# Maturing a Minibinder Against a Fish CARD Domain, One Mutant at a Time

The surface covered here is a mixed one: greasy side chains, several of them aromatic, sit among a scattering of acids. It belongs to a CARD domain-containing protein from the fish group Percomorphaceae. CARD domains are best known for joining proteins together in apoptotic and inflammatory signalling. All structures and binding effects described below are computed; none come from measurements.

Target sequence: MEPEHRAVLRKFRVHLSDQLLVSDSIVPFLFQEGVLTEAQVEQVEGQLTNRQKNLKLLDILPNRGPRAFGAFLEALQDFSWIRDQLLLELQNTASAGTPGENTPGTGSTGENIPAEHTGTRSPGEN

Starting binder sequence: DEEEEFEEALEAIIEEFPPDQAPQIRRLVRRNKRYLLFKIRKAFRASGGGGGRRRRIVRRILRRNIRRMLRFIRYIARRARRYARQ

Predicted structure:
Amino acid sequence: MEPEHRAVLRKFRVHLSDQLLVSDSIVPFLFQEGVLTEAQVEQVEGQLTNRQKNLKLLDILPNRGPRAFGAFLEALQDFSWIRDQLLLELQNTASAGTPGENTPGTGSTGENIPAEHTGTRSPGEN
Amino acid sequence: DEEEEFEEALEAIIEEFPPDQAPQIRRLVRRNKRYLLFKIRKAFRASGGGGGRRRRIVRRILRRNIRRMLRFIRYIARRARRYARQ
């Protein structure tokens, strides 16, 4: 999976974990597309809560090859409130990277939430 | 065979729903056929594979998953409408 796609999933991890219902459409679609194996479907669906199912899927996807992110976006075609946010962030990330390379953004390390890096700057981080 | 059992069960299950839902149910089942067959095979393994119970297991898996998928579609439609309003 491309680094910019990994970064978007990491940035949106909390929001995705709260908003998705992966076992009802996303997981079946990703299985149909060959992105998930039977064992991985069982790992996701075996989680006790919907949030844990979402988090398990988000942990698996980065390791499923270069097509996994595109398939995930396709699985989200009916989740417009989520898909629109991800696509906008990809656009912003691509713009930030185009002028040369990873510019560390001003204040990405010490201030209120910078646009590039989700910053729970406060007491602890994951 | 597995394909024939699947199609027979689908036709039986469609009769349990309002007739106007039949096209939607067929699309859902076809779109998810590989996944549904996987769930059916898993249920067969758990049951010990008795031949006399096969039809019942296939119908149960399809019925439960079709009902879940229809409820999910209604939920997504409401959520998408709410988002489109703002």

On the target, the greasy part of this surface includes Leu21, Pro28, Phe31, Phe79 and Trp81, and the acids include Asp24, Glu38, Glu42, Glu45 and Asp78. The binder, an 86-residue minibinder, meets them with two helices. On helix 2, Tyr35 and Phe38 cover Phe31, while Lys39 and Lys42 form salt bridges with Glu45 and Glu42. On helix 3, Phe72 lies among Leu21, Asp24, Ser25 and Phe79, Arg68 pairs with Asp24, and Ile76 reaches Asp78, Phe79 and Trp81. The starting binder is the first lead, and each mutant is compared with the current lead.

1. The first mutant carries the change Tyr75Glu on helix 3 of the binder. Tyr75 rests against the target's Leu21. The mutant is a better predicted binder and becomes the current lead. Glu75 itself hardly meets Leu21, but binder Arg79 now covers Leu21 and hydrogen-bonds to the backbone of Gln19, and Phe72 also reaches Asp78. These neighbouring contacts may explain the gain better than Glu75's own.

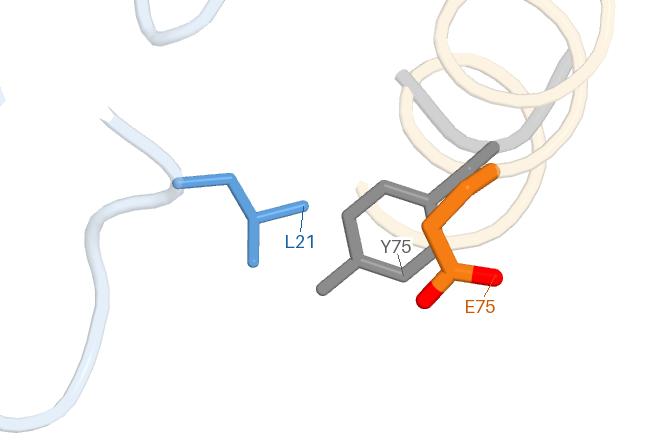
Tyr75Glu beside target Leu21, with the old side chain in gray, the new one in orange and the target residue in blue. In every panel, a dashed line is a polar contact in that particular model; the discussion ignores those that don't recur across predictions.

2. The next mutant combines Lys42Arg on helix 2 with Glu75Asn on helix 3. Lys42 forms a salt bridge with target Glu42; Glu75 makes only slight contact with Leu21. Together the changes are predicted to be deleterious, and the lead stays. Arg42 keeps the salt bridge and Asn75 still grazes Leu21, so the contacts do not explain the loss. Removing the negative charge at 75 may contribute, but the pair cannot be separated.

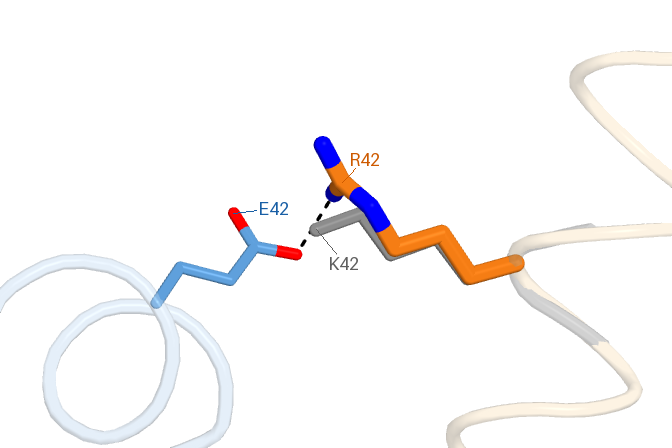
Lys42Arg beside target Glu42, with the old binder laid onto the new pose.

3. Arg79Leu alters helix 3. In the lead, Arg79 hydrogen-bonds to the backbone of target Gln19 and lies against Leu21 and Trp81. The change is predicted to destabilize the complex, so the lead is kept. Leu79 touches only Trp81. A likely reason is that leucine, having no polar group, cannot replace the hydrogen bond.

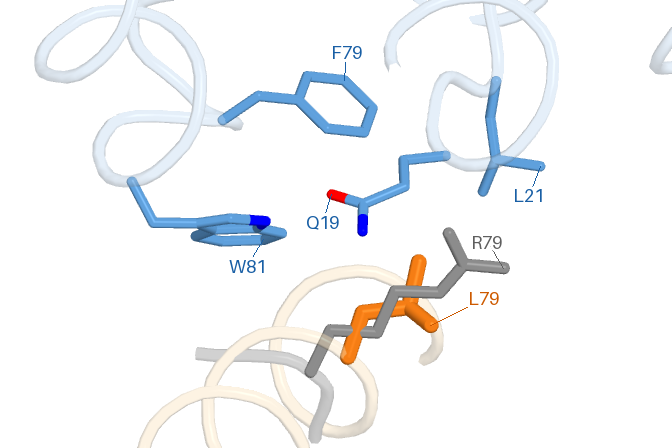
Arg79Leu near target residues Gln19, Leu21, Phe79 and Trp81.

4. Arg34Lys is a conservative change on helix 2. The side chain of Arg34 covers target Gln32 and hydrogen-bonds to its backbone; the binder's own backbone at 34 makes another hydrogen bond to Gln32. The predicted effect is neutral, and the lead is unchanged. Lys34 loses the side-chain hydrogen bond but adds contact with Phe31, and the backbone bond remains. Keeping the positive charge probably helps the swap to be tolerated.

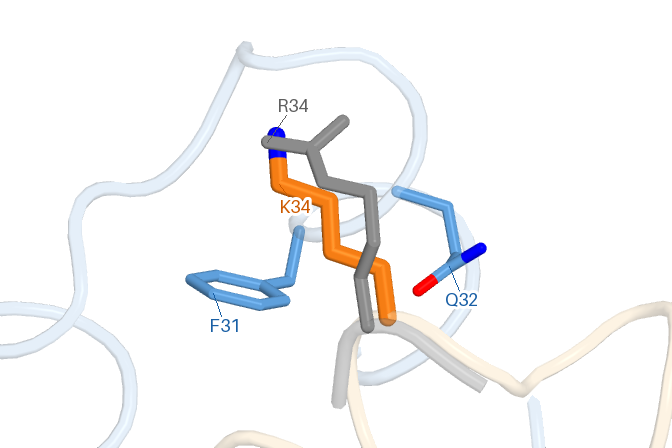
Arg34Lys beside target Phe31 and Gln32.

5. Two helix 3 changes come together here: Phe72Tyr and Arg79Asp. Phe72 nestles among target residues Leu21, Asp24, Ser25, Asp78 and Phe79; Arg79 holds the Gln19 backbone, Leu21 and Trp81. The predicted loss is large, and the lead stands. Tyr72 gains a hydrogen bond to the backbone of Leu21 but leaves Asp78, while Asp79 keeps only Trp81. Reversing the charge at 79 probably hurts, though the share of each change is unknown.

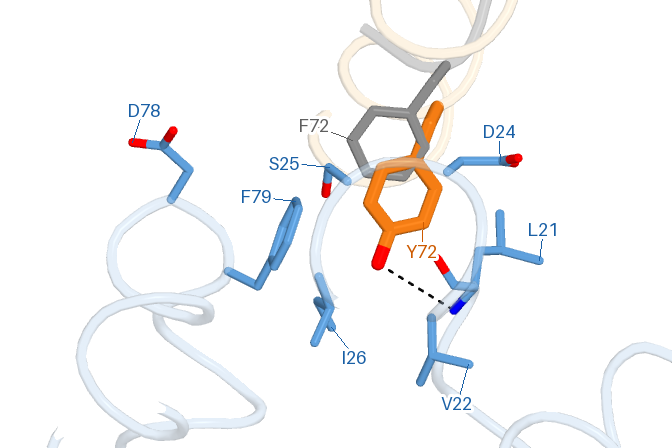
Phe72Tyr near target residues Leu21, Val22, Asp24, Ser25, Ile26, Asp78 and Phe79.

6. Phe38Arg puts a charge in the middle of helix 2's contact face. Phe38 lies against target residues Phe31, Glu38, Val41 and Glu42. The mutant is a poorer predicted binder, and the lead remains. Arg38 forms salt bridges with Glu38 and Glu42 but gives up Val41, and binder Lys39 loses its salt bridge with Glu45. The new charge pairs apparently do not repay the lost greasy contact.

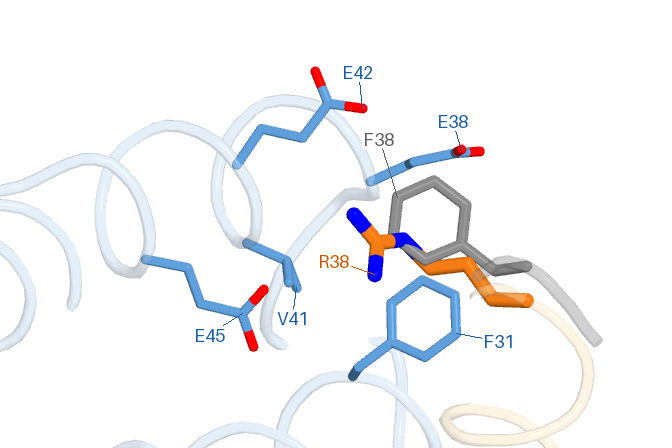
Phe38Arg near target residues Phe31, Glu38, Val41, Glu42 and Glu45.

7. Phe72Met and Arg79Glu revisit two helix 3 positions. As before, Phe72 sits among Leu21, Asp24, Ser25, Asp78 and Phe79, and Arg79 bonds to the Gln19 backbone and covers Leu21 and Trp81. The predicted effect is negative, so the lead holds. Met72 only grazes Leu21, Val22 and Ser25, and Glu79 retains just Trp81. Methionine lacks the aromatic ring, which may matter here, but the two changes are not tested apart.

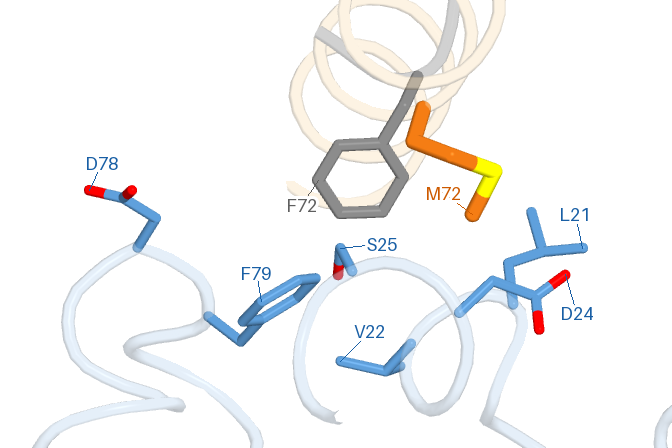
Phe72Met near target residues Leu21, Val22, Asp24, Ser25, Asp78 and Phe79.

8. On helix 2, Lys33Leu joins Arg34His. Lys33 makes slight contact with target Gln32, which Arg34 covers and hydrogen-bonds through both side chain and backbone. The pair is predicted to destabilize the complex, and the lead is retained. Leu33 still only brushes Gln32; His34 keeps its backbone bond but not the side-chain one, and Phe72 loses Asp78. Less positive charge facing an acidic target is one possible cause.

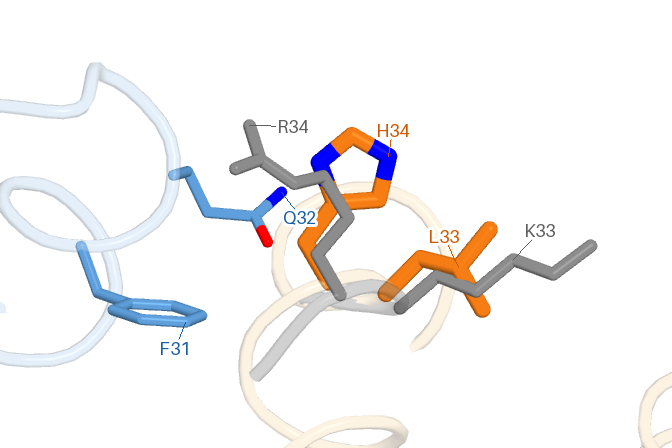
Arg34His and Lys33Leu beside target Phe31 and Gln32.

9. Ala80Pro places a proline within helix 3. Ala80 makes only light contact with target Trp81. The mutant is predicted to be far poorer, and the lead stays in place. Pro80 has no lasting contact with the target, and Arg79 no longer covers Leu21. Because proline disrupts helices, the damage probably comes from the binder's own shape.

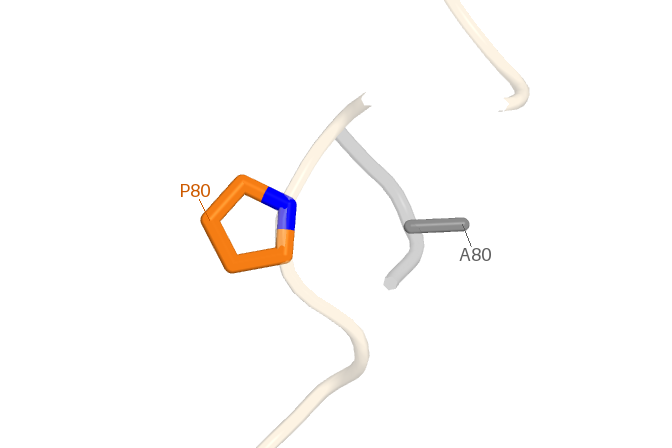
Ala80Pro on helix 3, with the old binder laid onto the new pose and no target residue close enough to be drawn.

10. Asn32Tyr enlarges a side chain on helix 2. Asn32 lightly touches target Pro28 and Gln32. The change is predicted to be deleterious, and the lead does not move. Tyr32 lies against Pro28 and Phe29, and Ile76 gains Trp81, but Phe72 loses Asp78. The bulk of the new ring may disturb a close fit, although the contacts alone do not settle this.

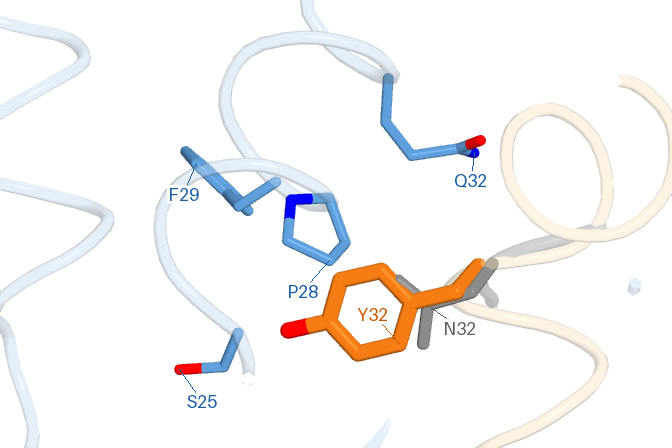
Asn32Tyr near target residues Ser25, Pro28, Phe29 and Gln32, with the old binder laid onto the new pose.

11. Lys42Tyr on helix 2 is paired with Arg79Leu on helix 3. Lys42 forms a salt bridge with target Glu42, and Arg79 serves the Gln19 backbone, Leu21 and Trp81. The predicted loss is large, and the lead is kept. Tyr42 still covers Glu42 without the salt bridge; Leu79 keeps only Trp81. Mutant 3, with Arg79Leu alone, has a smaller predicted loss, so losing the charge at 42 probably adds to the harm.

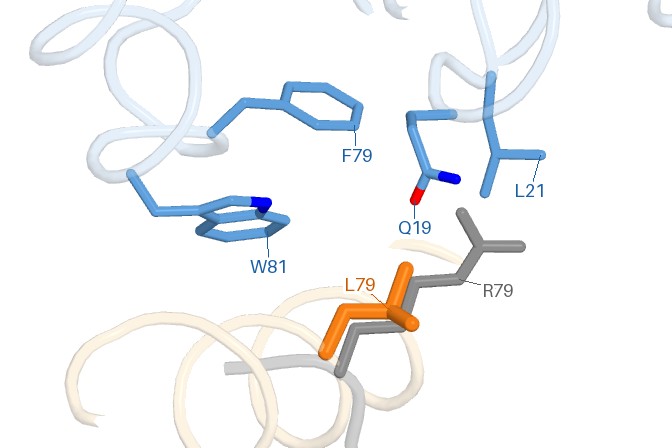
Arg79Leu near target residues Gln19, Leu21, Phe79 and Trp81, from the mutant that also carries Lys42Tyr.

12. Ile76Ala trims a greasy side chain on helix 3. Ile76 lies against target Asp78 and Phe79. The mutant is a poorer predicted binder, and the lead survives. Ala76 still touches both residues, but backbone hydrogen bonds from binder Arg31 and Tyr35 to Gln32 disappear, while Lys33 gains one. The smaller side chain probably fills the space less well.

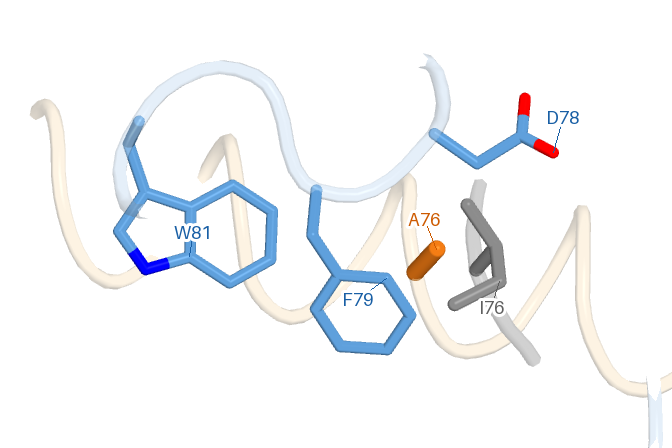
Ile76Ala near target residues Asp78, Phe79 and Trp81.

13. Glu2Phe, in the binder's opening loop, is combined with Arg34Lys on helix 2. Glu2 has no lasting contact with the target; Arg34 covers Gln32 and hydrogen-bonds to its backbone. The predicted effect is positive, and this mutant becomes the current lead. Phe2 also makes no lasting contact, and Lys34 behaves as in mutant 4, where it was neutral alone. The gain thus seems to need Phe2, but the contacts do not show why.

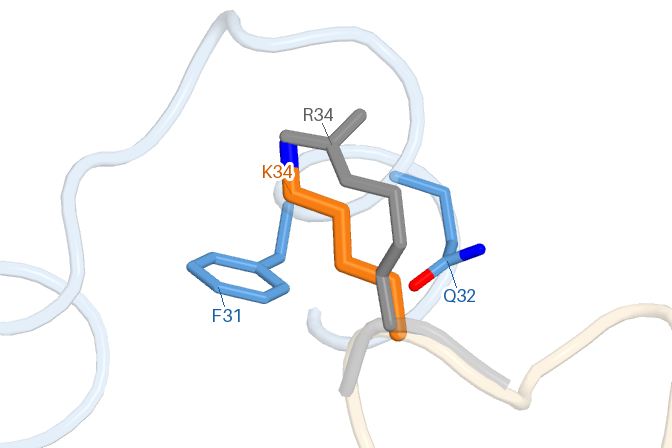
Arg34Lys beside target Phe31 and Gln32, from the mutant that also carries Glu2Phe.

14. Arg31Leu and Asn32Ser are neighbours on helix 2. The backbone at Arg31 hydrogen-bonds to target Gln32, and Asn32 grazes Pro28, Phe29 and Gln32. Together they are predicted to be deleterious, leaving the lead as it was. Leu31 covers Phe29 but loses the backbone bond, Ser32 touches little, and Phe72 leaves Asp78. Losing a positive charge may contribute; neither change is isolated.

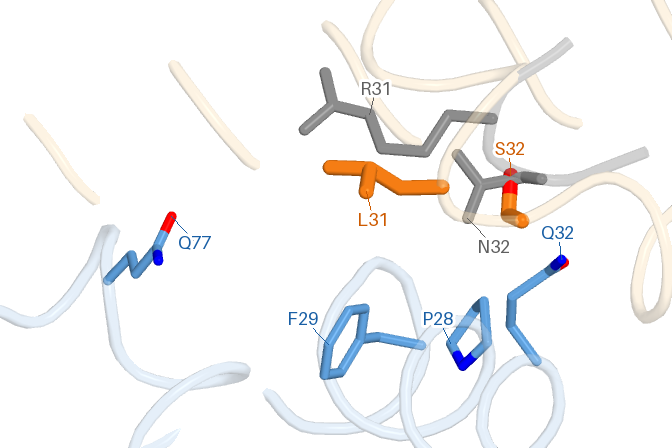
Arg31Leu and Asn32Ser near target residues Pro28, Phe29, Gln32 and Gln77.

15. Tyr35Asn on helix 2 comes with Phe72Asn on helix 3. Tyr35 covers target Pro28, Phe31 and Glu45 and hydrogen-bonds to Glu45, while Phe72 sits among Leu21, Asp24, Ser25, Asp78 and Phe79. The complex is predicted to be strongly destabilized, and the lead remains. Asn35 keeps only Pro28 and Phe31; Asn72 keeps Leu21 and Asp24, with a hydrogen bond to Asp24. Small polar side chains probably cannot replace two aromatic rings.

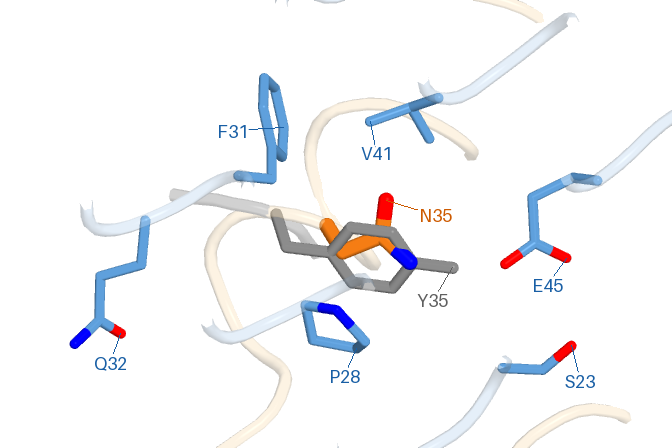
Tyr35Asn near target residues Ser23, Pro28, Phe31, Gln32, Val41 and Glu45.

16. Arg68Lys and Ala80Arg both fall on helix 3. Arg68 forms a salt bridge with target Asp24, and Ala80 rests against Trp81. The pair is predicted to stabilize the complex, and it becomes the current lead. Lys68 covers Asp24 and hydrogen-bonds to the backbone of Ser23. Arg80 keeps Trp81 and adds a salt bridge with Asp78 and a hydrogen bond to the backbone of Gln77. The new charge pair at 80 is a plausible source of the gain, but the changes are not separated.

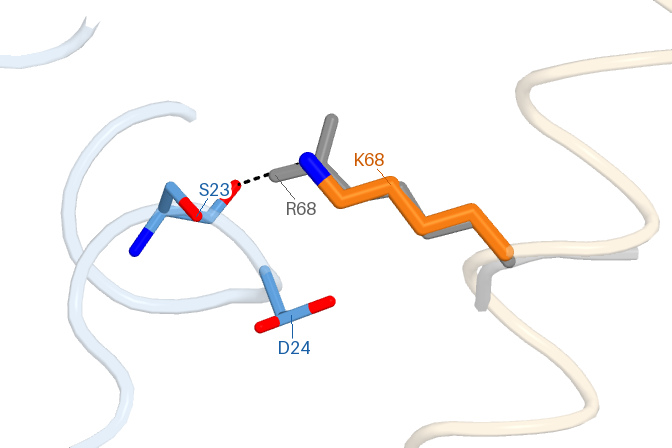
Arg68Lys beside target Ser23 and Asp24.

17. Phe38Trp exchanges one aromatic side chain for a larger one on helix 2. Phe38 touches target residues Phe31, Glu38, Val41 and Glu42. The predicted effect is neutral, so the lead is not replaced. Trp38 keeps all four contacts and adds a hydrogen bond to Glu38, while Lys68 loses its bond to Ser23. Retaining a broad aromatic surface likely explains the tolerance.

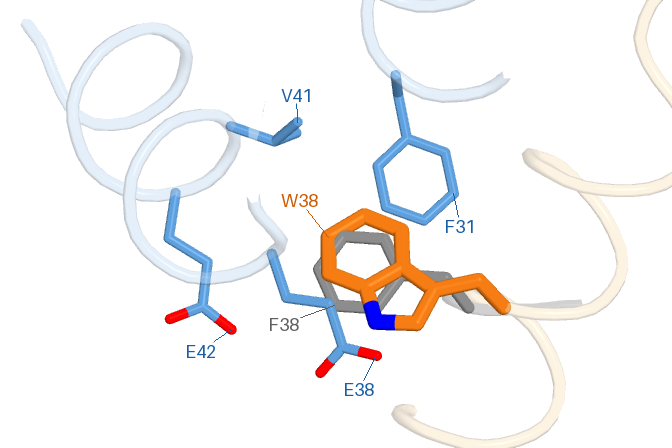
Phe38Trp near target residues Phe31, Glu38, Val41 and Glu42.

18. Met69Phe and Phe72His sit close together on helix 3. Met69 has no lasting target contact; Phe72 covers Leu21, Asp24, Ser25, Asp78 and Phe79. The result is a predicted loss, and the lead stays. Phe69 only grazes Asp24, and His72 gains a hydrogen bond to Ser25 but leaves Asp78. Histidine's greater polarity may suit this greasy site less well, though Met69Phe could also contribute.

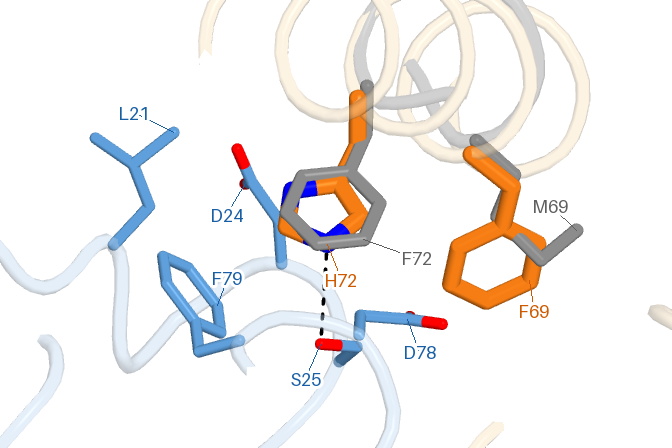
Phe72His and Met69Phe near target residues Leu21, Asp24, Ser25, Asp78 and Phe79.

The best design overall is therefore mutant 16, which carries Glu2Phe, Arg34Lys, Arg68Lys, Tyr75Glu and Ala80Arg. It is predicted to bind far better than the starting binder.

Final binder sequence: DFEEEFEEALEAIIEEFPPDQAPQIRRLVRRNKKYLLFKIRKAFRASGGGGGRRRRIVRRILRRNIRKMLRFIREIARRRRRYARQ

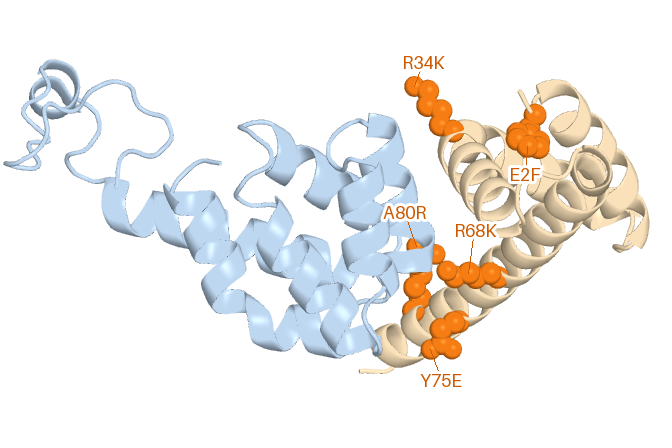
The whole final complex, with the target in pale blue, the binder in pale orange and the side chains that differ from the start as orange spheres.

What does this target want from a binder? The predictions favor a large aromatic side chain at 38, against target Phe31 and Val41: tryptophan is tolerated there, arginine is not. They also favor keeping isoleucine at 76. Phenylalanine at 72 and tyrosine at 35 look important too, since every mutant that replaces them is predicted to be worse, but those changes were always made in company.

Around the greasy centre, the predictions favor positive charge. Arginine at 79 has the clearest support, because leucine alone is predicted to hurt. At 34, lysine serves as well as arginine. A basic residue at 42 suits target Glu42, and arginine at 80 can reach Asp78, though the evidence for both comes from combined changes. Position 75 is an exception to the positive trend: glutamate is predicted to be better than tyrosine there.

The predictions advise against proline at 80, tyrosine at 32, and new polar contacts bought by giving up greasy ones. Phe2 is a reminder that a predicted gain can come without any visible contact to explain it.